The surface this nanobody covers on its target, a DRBM domain-containing protein from Rhizoctonia solani, combines strands, helices and the loops between them, mixing hydrophobic side chains with polar and charged ones. All structures and outcomes here are computed, so even a believable change in binding remains a prediction.

Target sequence: MAGAYQFQSPTQYLTYHAQLQEWADRNHVLLEWQLLQTEYVNGVSVHSVCPSIAGNRVTWAVGRGRQMKHAKDASAEVLINTPGALSQALNGRG

Starting nanobody: QVQLVETGGGLVQAGGSLRLSCVASGGTSSIFLTGWFRQAPGKERDFVAGILISEGETYYQDSVKGRFTISRDNAKNTVYLQMNSLKPEDTAVYYCKAFYISYSSGGYNASVWGRGTLVTVSS

Predicted starting complex, target first:
């Protein structure tokens, strides 16, 4: 059934990123990540990413983190906390 | 560091209206998304509405679409939720949440909740 997935509070085994991927799989939607930038702040890398959902880049849902996995997780949190945006992405409006 | 304060809650009869305010302070220029959420007794905190601070694009939960309007006044660092045609089912504590970039943490994502404001809708 398209669109069905219940997001829940994350755990060490079920991150926001993992939940968003499961949502995408259940909806048969291609979820990709675009690396926007890598910066060095006080000698530590900061990666900035945004998602592409069904080929539509969602540039405002930026996630920043020291590792790619943290950056993706931060971005996924923004999207999951904006459910109307996910519904719009399924309808192709982005 | 960003802090949020909600105001405008209260008791109102069904069919009435209320306007909630979410005032942000500290580092507010880095806020890119603010949303309203609500929590009824015994239930999880649910999304109500969201607004992109710079772009102004809005998002709504289906059950409030057409009745509630989210808006912003960037000069006052304030996001509003205009709630019309209120129903007893809208009774909840309403929270605002802001997503921002924390430059003190090295430029990573951060978020913050307000303390909440109670809305009671009587039949």
């Amino acid at each position: 059934m398209a669109g069905a997935y219940q997001f829940q509070s994350p755990t060490q085994y079920l991150t926001y990123h993992a939940q968003l991927q499961e949502w995408a799989d259940r909806n048969h939607v291609l979820l990709e990540w675009q690396l926007l930038q890598t910066e060095y702040v006080n000698g530590v890398s900061v990666h900035s990413v945004c998602p592409s959902i069904a080929g539509n880049r969602v540039t405002w849902a930026v996630g920043r983190g020291r590792q790619m996995k943290h950056a993706k997780d931060a971005s996924a949190e923004v999207l999951i906390n904006t459910p109307g945006a996910l519904s719009q992405a399924l309808n192709g409006r982005g | 560091q960003v802090q949020l304060v909600e105001t405008g809650g209260g008791l109102v009869q069904a069919g009435g209206s209320l306007r909630l305010s979410c005032v942000a302070s500290g580092g507010t220029s880095s806020i890119f998304l603010t949303g309203w959420f609500r929590q009824a007794p015994g239930k999880e905190r649910d999304f109500v509405a969201g607004i992109l601070i710079s772009e102004g694009e809005t998002y709504y939960q289906d059950s409030v679409k057409g009745r509630f309007t989210i808006s912003r006044d960037n000069a006052k660092n304030t996001v509003y939720l205009q709630m019309n045609s209120l129903k007893p089912e809208d009774t909840a504590v309403y929270y605002c949440k802001a997503f921002y970039i924390s430059y003190s943490s090295g430029g990573y994502n951060a978020s913050v909740w307000g303390r909440g404001t109670l809305v009671t809708v009587s039949s």

Residues are numbered sequentially along each chain, not by an antibody scheme. Each candidate edits the parent sequence, the best binder so far, and is compared with it.

At the start, the binder's CDR3 follows the target strand: Gly107 and Asn109 hydrogen-bond to it, Ile101 lies against target Arg64, and Tyr108 covers target Val46, Gly65 and Arg66. Binder Phe32, Phe47, Tyr59, Lys97 and Phe99 meet the helical region from target Glu77 to Gln88, while binder Leu52 rests on target Trp60.

The first candidate is p.Leu52Lys/p.Glu57Gln/p.Phe99Leu, and computed binding goes down sharply. In the parent, CDR2 Leu52 touches target Trp60, Glu57 grazes target Gln88, and CDR3 Phe99 lies on target Glu77 and Asn81. The candidate has no reliable placement. A charge beside the tryptophan or the loss of the phenyl ring could each be costly.

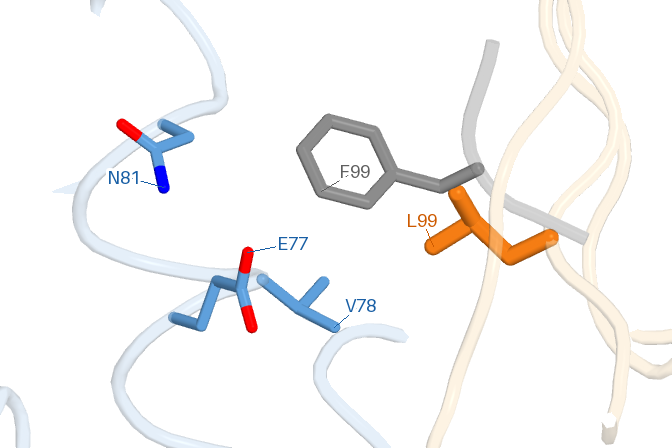
The p.Phe99Leu edit near target Glu77, Val78 and Asn81, with the old side chain gray, the new one orange and target residues blue. In every panel, a dashed line is a polar contact in that particular model; the text counts only contacts that most of the models share.

For p.Leu33Asn/p.Glu55Val/p.Tyr108Glu, the predicted effect is strongly negative, and the complex becomes uncertain. CDR1 Leu33 only brushes target Val78 and Thr82 in the parent, as CDR2 Glu55 does target Trp60. Tyr108 has a broader footing, and a flexible acid may be a poor substitute for its ring, even near target Arg66.

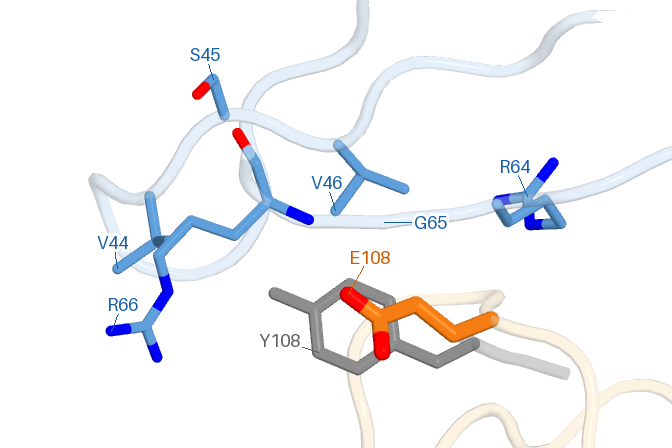
The p.Tyr108Glu edit laid onto the parent pose, near target Val46, Gly65 and Arg66.

Computed binding goes down steeply with p.Tyr59Glu/p.Tyr108Ile/p.Asn109Tyr. CDR2 Tyr59 normally spans target Thr82, Gly84, Ala85 and Gln88, and Asn109 hydrogen-bonds to the backbone of target Val62 and Arg64. Replacing this small amide along with both interface tyrosines leaves no trustworthy pose, and the edits cannot be judged separately.

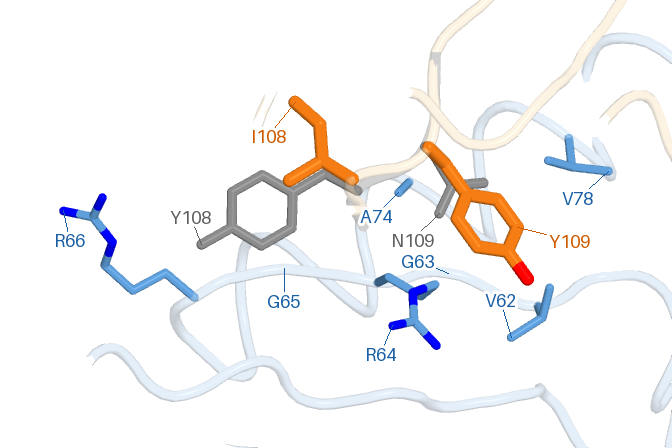
The p.Asn109Tyr and p.Tyr108Ile edits laid onto the parent pose, beside target Val62 to Arg66.

The single edit p.Ser102Asp has a positive predicted effect. Neither serine nor aspartate at this CDR3 position makes lasting contact with the target. Elsewhere, binder Tyr59 gains a hydrogen bond to target Trp60 and framework Phe47 reaches target Thr82, while Phe99 leaves target Glu77. The benefit may be indirect, through loop shape or charge. This candidate becomes the parent sequence.

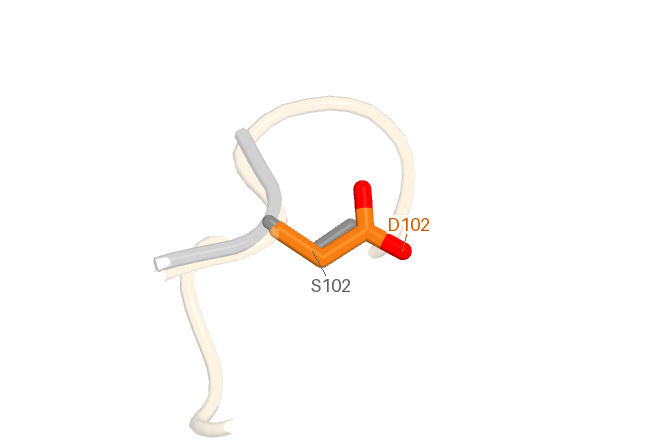
The p.Ser102Asp edit, with no target residue near enough to draw.

With p.Thr28Ile/p.Leu52Pro/p.Tyr108Phe, computed binding goes far down, and no dependable pose emerges. CDR1 Thr28 has no stable target contact in the parent. Proline constrains the CDR2 backbone beside target Trp60, and phenylalanine keeps the ring at 108 without its hydroxyl. Which change matters is unresolved.

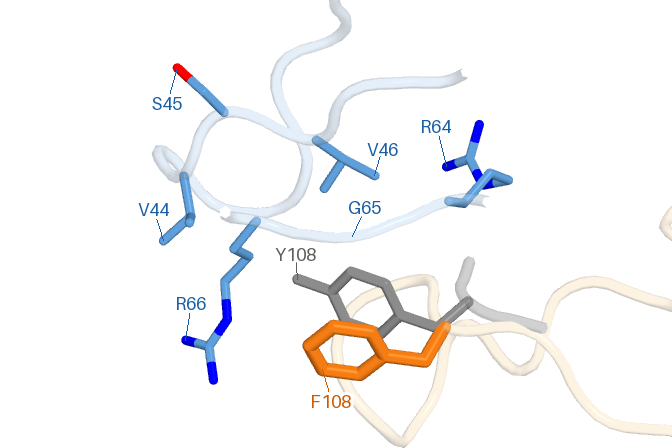
The p.Tyr108Phe edit beside target Val46, Gly65 and Arg66.

Next, p.Phe99His/p.Tyr108Phe has a large negative predicted effect. Phe99 lies against target Val78 and Asn81 in this parent, and the smaller, more polar histidine may cover that spot less well. That is only an inference, since position 108 also changes and the new contacts cannot be modelled with confidence.

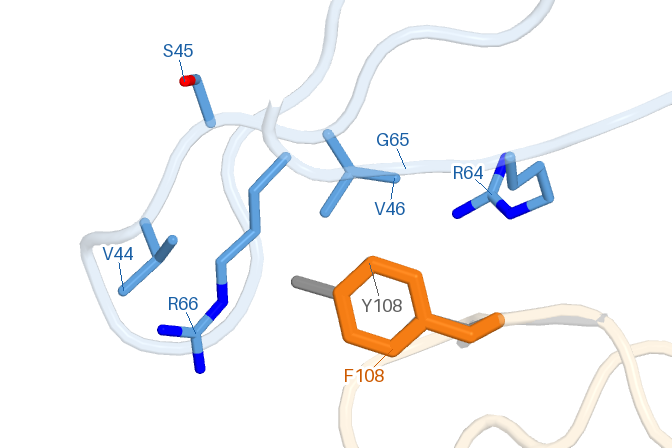
The p.Tyr108Phe edit with target Val44 to Val46 and Arg64 to Arg66.

The candidate p.Glu57Thr/p.Tyr59Ile/p.Ser111Lys sends computed binding down heavily, with no credible placement. Glu57 and CDR3 Ser111 merely skim target Gln88 and Glu77, respectively. Tyr59 is the likelier loss, because isoleucine can reproduce neither its broad ring surface nor a side-chain hydrogen bond to target Trp60.

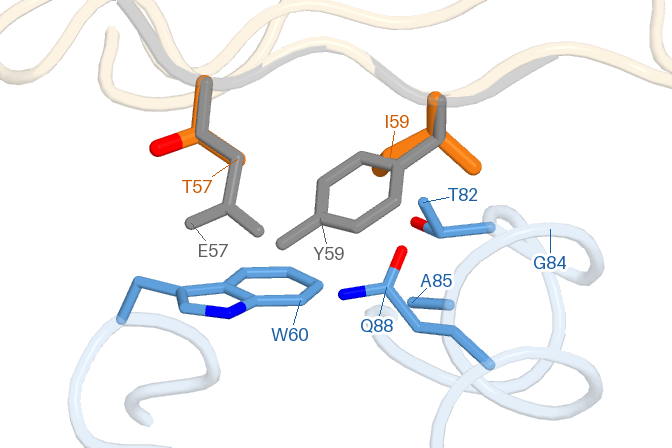
The p.Tyr59Ile and p.Glu57Thr edits laid onto the parent pose, near target Trp60, Thr82 and Gln88.

For p.Phe32Ala/p.Ser111Arg, the predicted effect is negative by a wide margin. Arg111 forms a salt bridge with target Glu77, but Ala32 gives up the phenylalanine's contact with target Val78 and only grazes target Trp60. Binder Leu33 settles onto target Thr82, while framework Phe37 and Phe47 lose contacts and Tyr59 loses its hydrogen bond. An exposed ion pair apparently does not repay these losses.

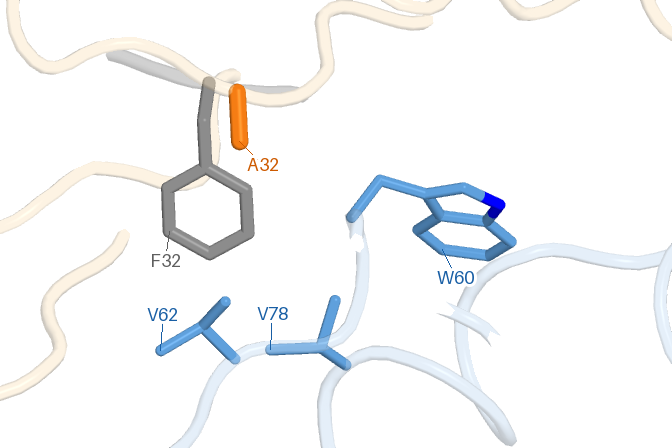
The p.Phe32Ala edit near target Trp60, Val62 and Val78.

Computed binding goes up with p.Leu33Val/p.Ser54Gln/p.Tyr108Phe. Val33 sits against target Trp60, which leucine only brushed, and Phe108 adds target Arg64 to the tyrosine's contacts. CDR2 position 54 stays clear of the target. Binder Phe99 regains target Glu77, although Tyr59 parts from target Trp60 and Phe47 from target Thr82. Better nonpolar fit is a plausible explanation, but no edit earns the credit alone. All three are carried forward, showing that Phe108 can be accommodated despite its presence in earlier poor candidates.

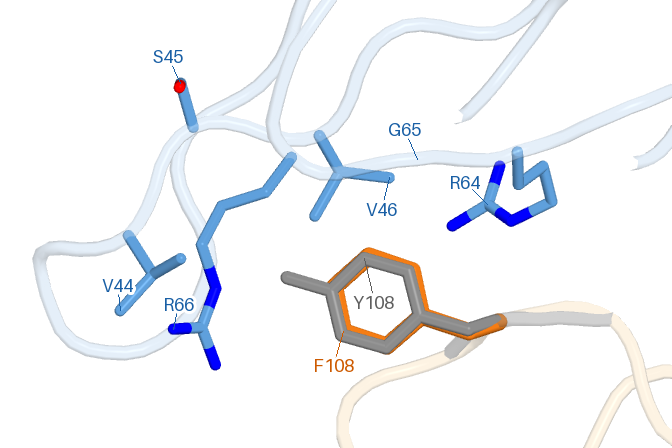
The p.Tyr108Phe edit against target Val46, Arg64, Gly65 and Arg66.

The predicted effect of p.Val33Leu/p.Leu52Pro/p.Phe99Arg is severely negative, leaving the pose undetermined. Both Val33 and Leu52 touch target Trp60 in the parent, and Phe99 covers target Glu77, Val78 and Asn81. Arginine might pair with the glutamate, but would probably suit the neighboring valine less well than a phenyl ring does.

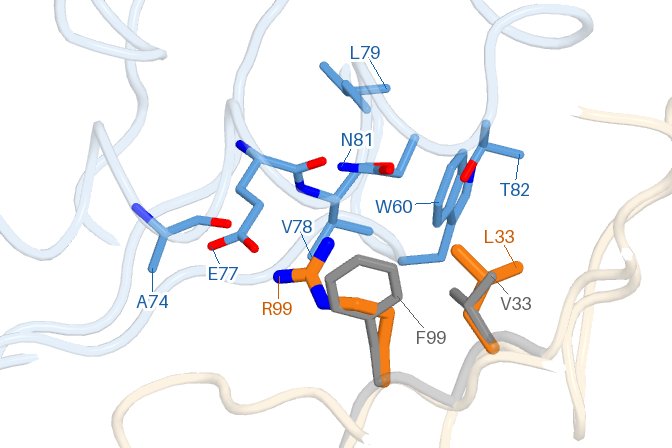
The p.Phe99Arg and p.Val33Leu edits laid onto the parent pose, near target Trp60, Glu77, Val78 and Asn81.

On its own, p.Leu52Pro takes computed binding down a long way. Proline still lies against target Trp60, as leucine does, and binder Tyr59 loses target Thr82. So modest a change in contacts does not explain the size of the drop.

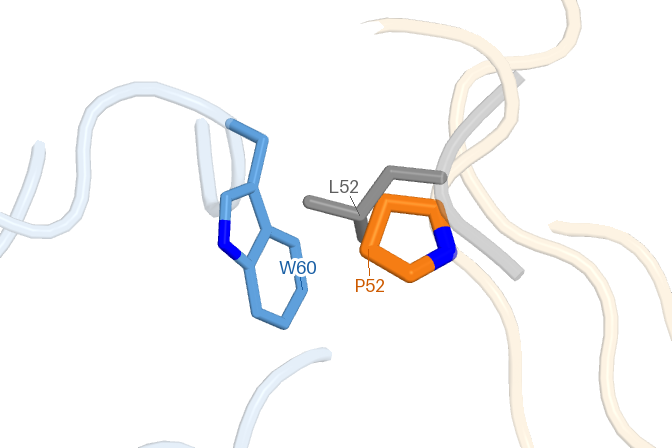
The p.Leu52Pro edit beside target Trp60.

Pairing the edits p.Leu52Pro/p.Glu57Thr gives a positive predicted effect. Pro52 again meets target Trp60, and Thr57 touches target Gln88 as lightly as glutamate does. Binder Tyr59, however, recovers its packing and hydrogen bond with target Trp60, and Phe47 returns to target Thr82. Only Thr57 separates this candidate from the previous one, so it makes the difference when proline is present, perhaps by letting CDR2 settle differently. The pair enters the parent sequence.

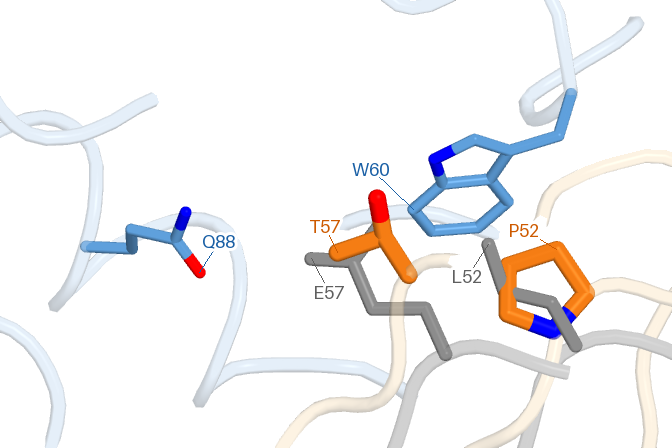
The p.Leu52Pro and p.Glu57Thr edits with target Trp60 and Gln88.

With p.Pro52Leu/p.Tyr103Arg/p.Phe108Tyr, computed binding goes down substantially. Leu52 keeps the contact with target Trp60, and CDR3 position 103 has no persistent partner either way. Tyr108 hydrogen-bonds to the backbone of target Ser45 but loses target Arg64. Binder Lys97 gains a salt bridge to target Glu77 and Phe32 reaches target Val62, while Tyr59 loses its hydrogen bond. These mixed changes offer no clear cause.

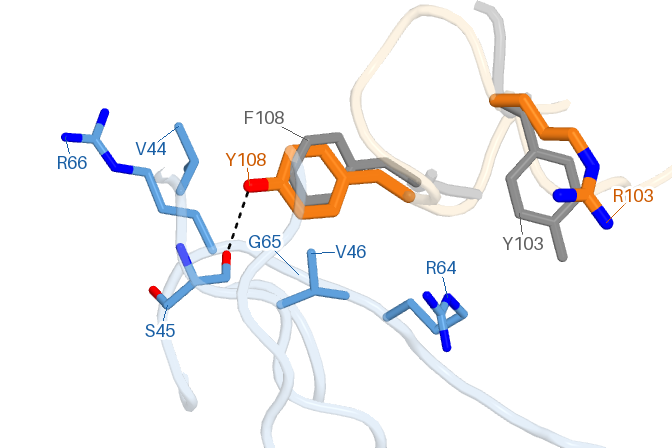
The p.Phe108Tyr and p.Tyr103Arg edits, with target Ser45, Val46 and Arg64 to Arg66.

For p.Pro52Ser/p.Thr57Tyr/p.Phe108Glu, the predicted effect is very negative. Glu108 keeps none of the ring's steady contacts, and the binder shifts. Ser52 meets target Val62 instead of Trp60, while Tyr57 lands on target Thr59 and Trp60. Binder Phe32 slides from target Val78 to the strand, and Val33 and Phe37 lose their partners. Removing the ring at 108 may release that end of the interface.

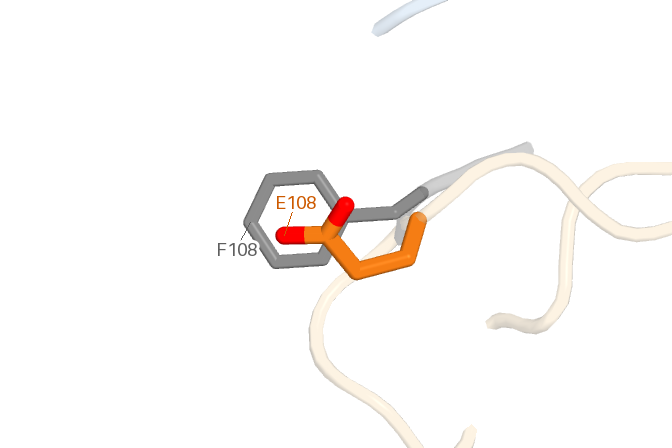
The p.Phe108Glu edit with the old binder laid onto the new pose, and no target residue near enough to draw.

A large negative predicted effect follows p.Glu55Asp/p.Tyr59Glu/p.Asn109Phe, with no convincing pose. In the parent, Glu55 hydrogen-bonds to target Thr59 and leans on target Trp60, which the shorter aspartate may not reach. Glutamate removes the broad Tyr59 ring, and phenylalanine lacks the amide with which Asn109 can grip the target backbone. Any of these could contribute.

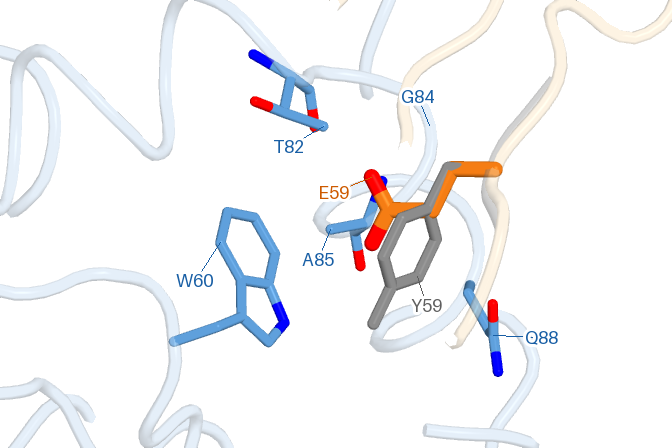
The p.Tyr59Glu edit laid onto the parent pose, near target Trp60, Thr82, Gly84, Ala85 and Gln88.

Computed binding goes down markedly for p.Ile101Arg/p.Gly106Val/p.Gly107Tyr. Arg101 still touches target Arg64, but brings like charges together. The light contacts at 106 move from target Val41 and Val46 to Gly65 and Arg66. Tyr107 loses the glycine's backbone hydrogen bond to target Arg64 and only skims that region. Repulsion and a loop less free to bend are both plausible causes.

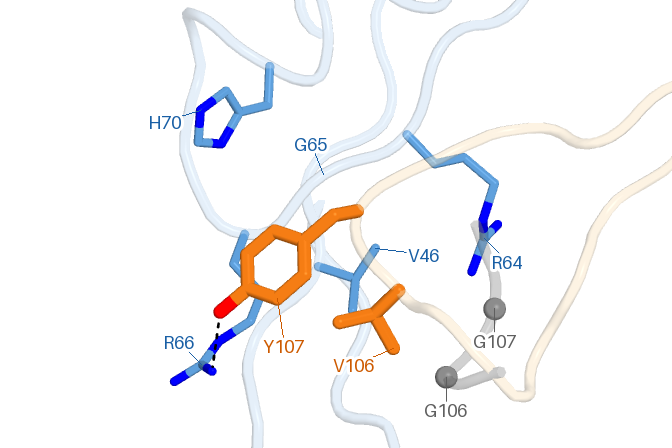
The p.Gly107Tyr and p.Gly106Val edits with the old binder laid onto the new pose, near target Val46, Arg64 to Arg66 and His70.

The best design overall carries p.Leu33Val/p.Leu52Pro/p.Ser54Gln/p.Glu57Thr/p.Ser102Asp/p.Tyr108Phe. Its predicted binding is far above that of the start, and its interface is modelled with confidence.

Final nanobody: QVQLVETGGGLVQAGGSLRLSCVASGGTSSIFVTGWFRQAPGKERDFVAGIPIQEGTTYYQDSVKGRFTISRDNAKNTVYLQMNSLKPEDTAVYYCKAFYIDYSSGGFNASVWGRGTLVTVSS

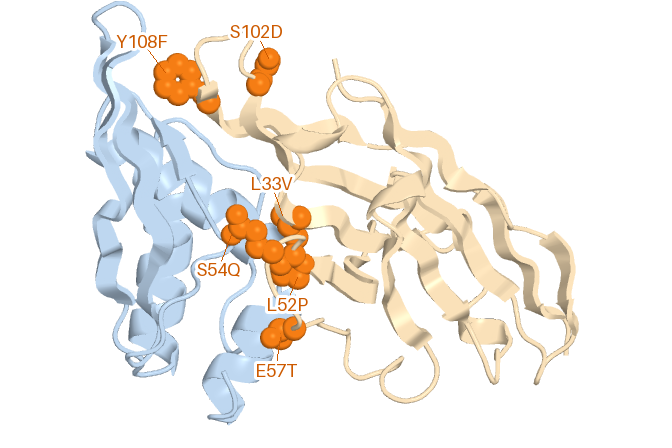
The final complex, with the target pale blue, the binder pale orange and side chains that differ from the start as orange spheres.

Along the target strand, the predictions favor an aromatic ring at binder 108 over target Val46 and Arg64 to Arg66, uncharged Ile101 beside target Arg64, and hydrogen bonds from Gly107 and Asn109. On the target's helical region, they favor the binder's Phe32, Phe37, Phe47 and Phe99, with Lys97 hydrogen-bonding to target Asn81. Around target Trp60, they favor compact Val33, Pro52 accompanied by Thr57, Glu55 reaching target Thr59, and above all the broad contact of Tyr59, which extends to target Thr82 through Gln88. Asp102 helps without touching the target.

Most of these preferences rest on combined edits or contacts alone, so they are tentative. The predictions argue against removing the rings at binder 32, 59, 99 or 108, enlarging 106, 107 or 109, placing positive charge beside target Arg64, and introducing Pro52 alone. They also give no support to trading aromatic packing for a new salt bridge.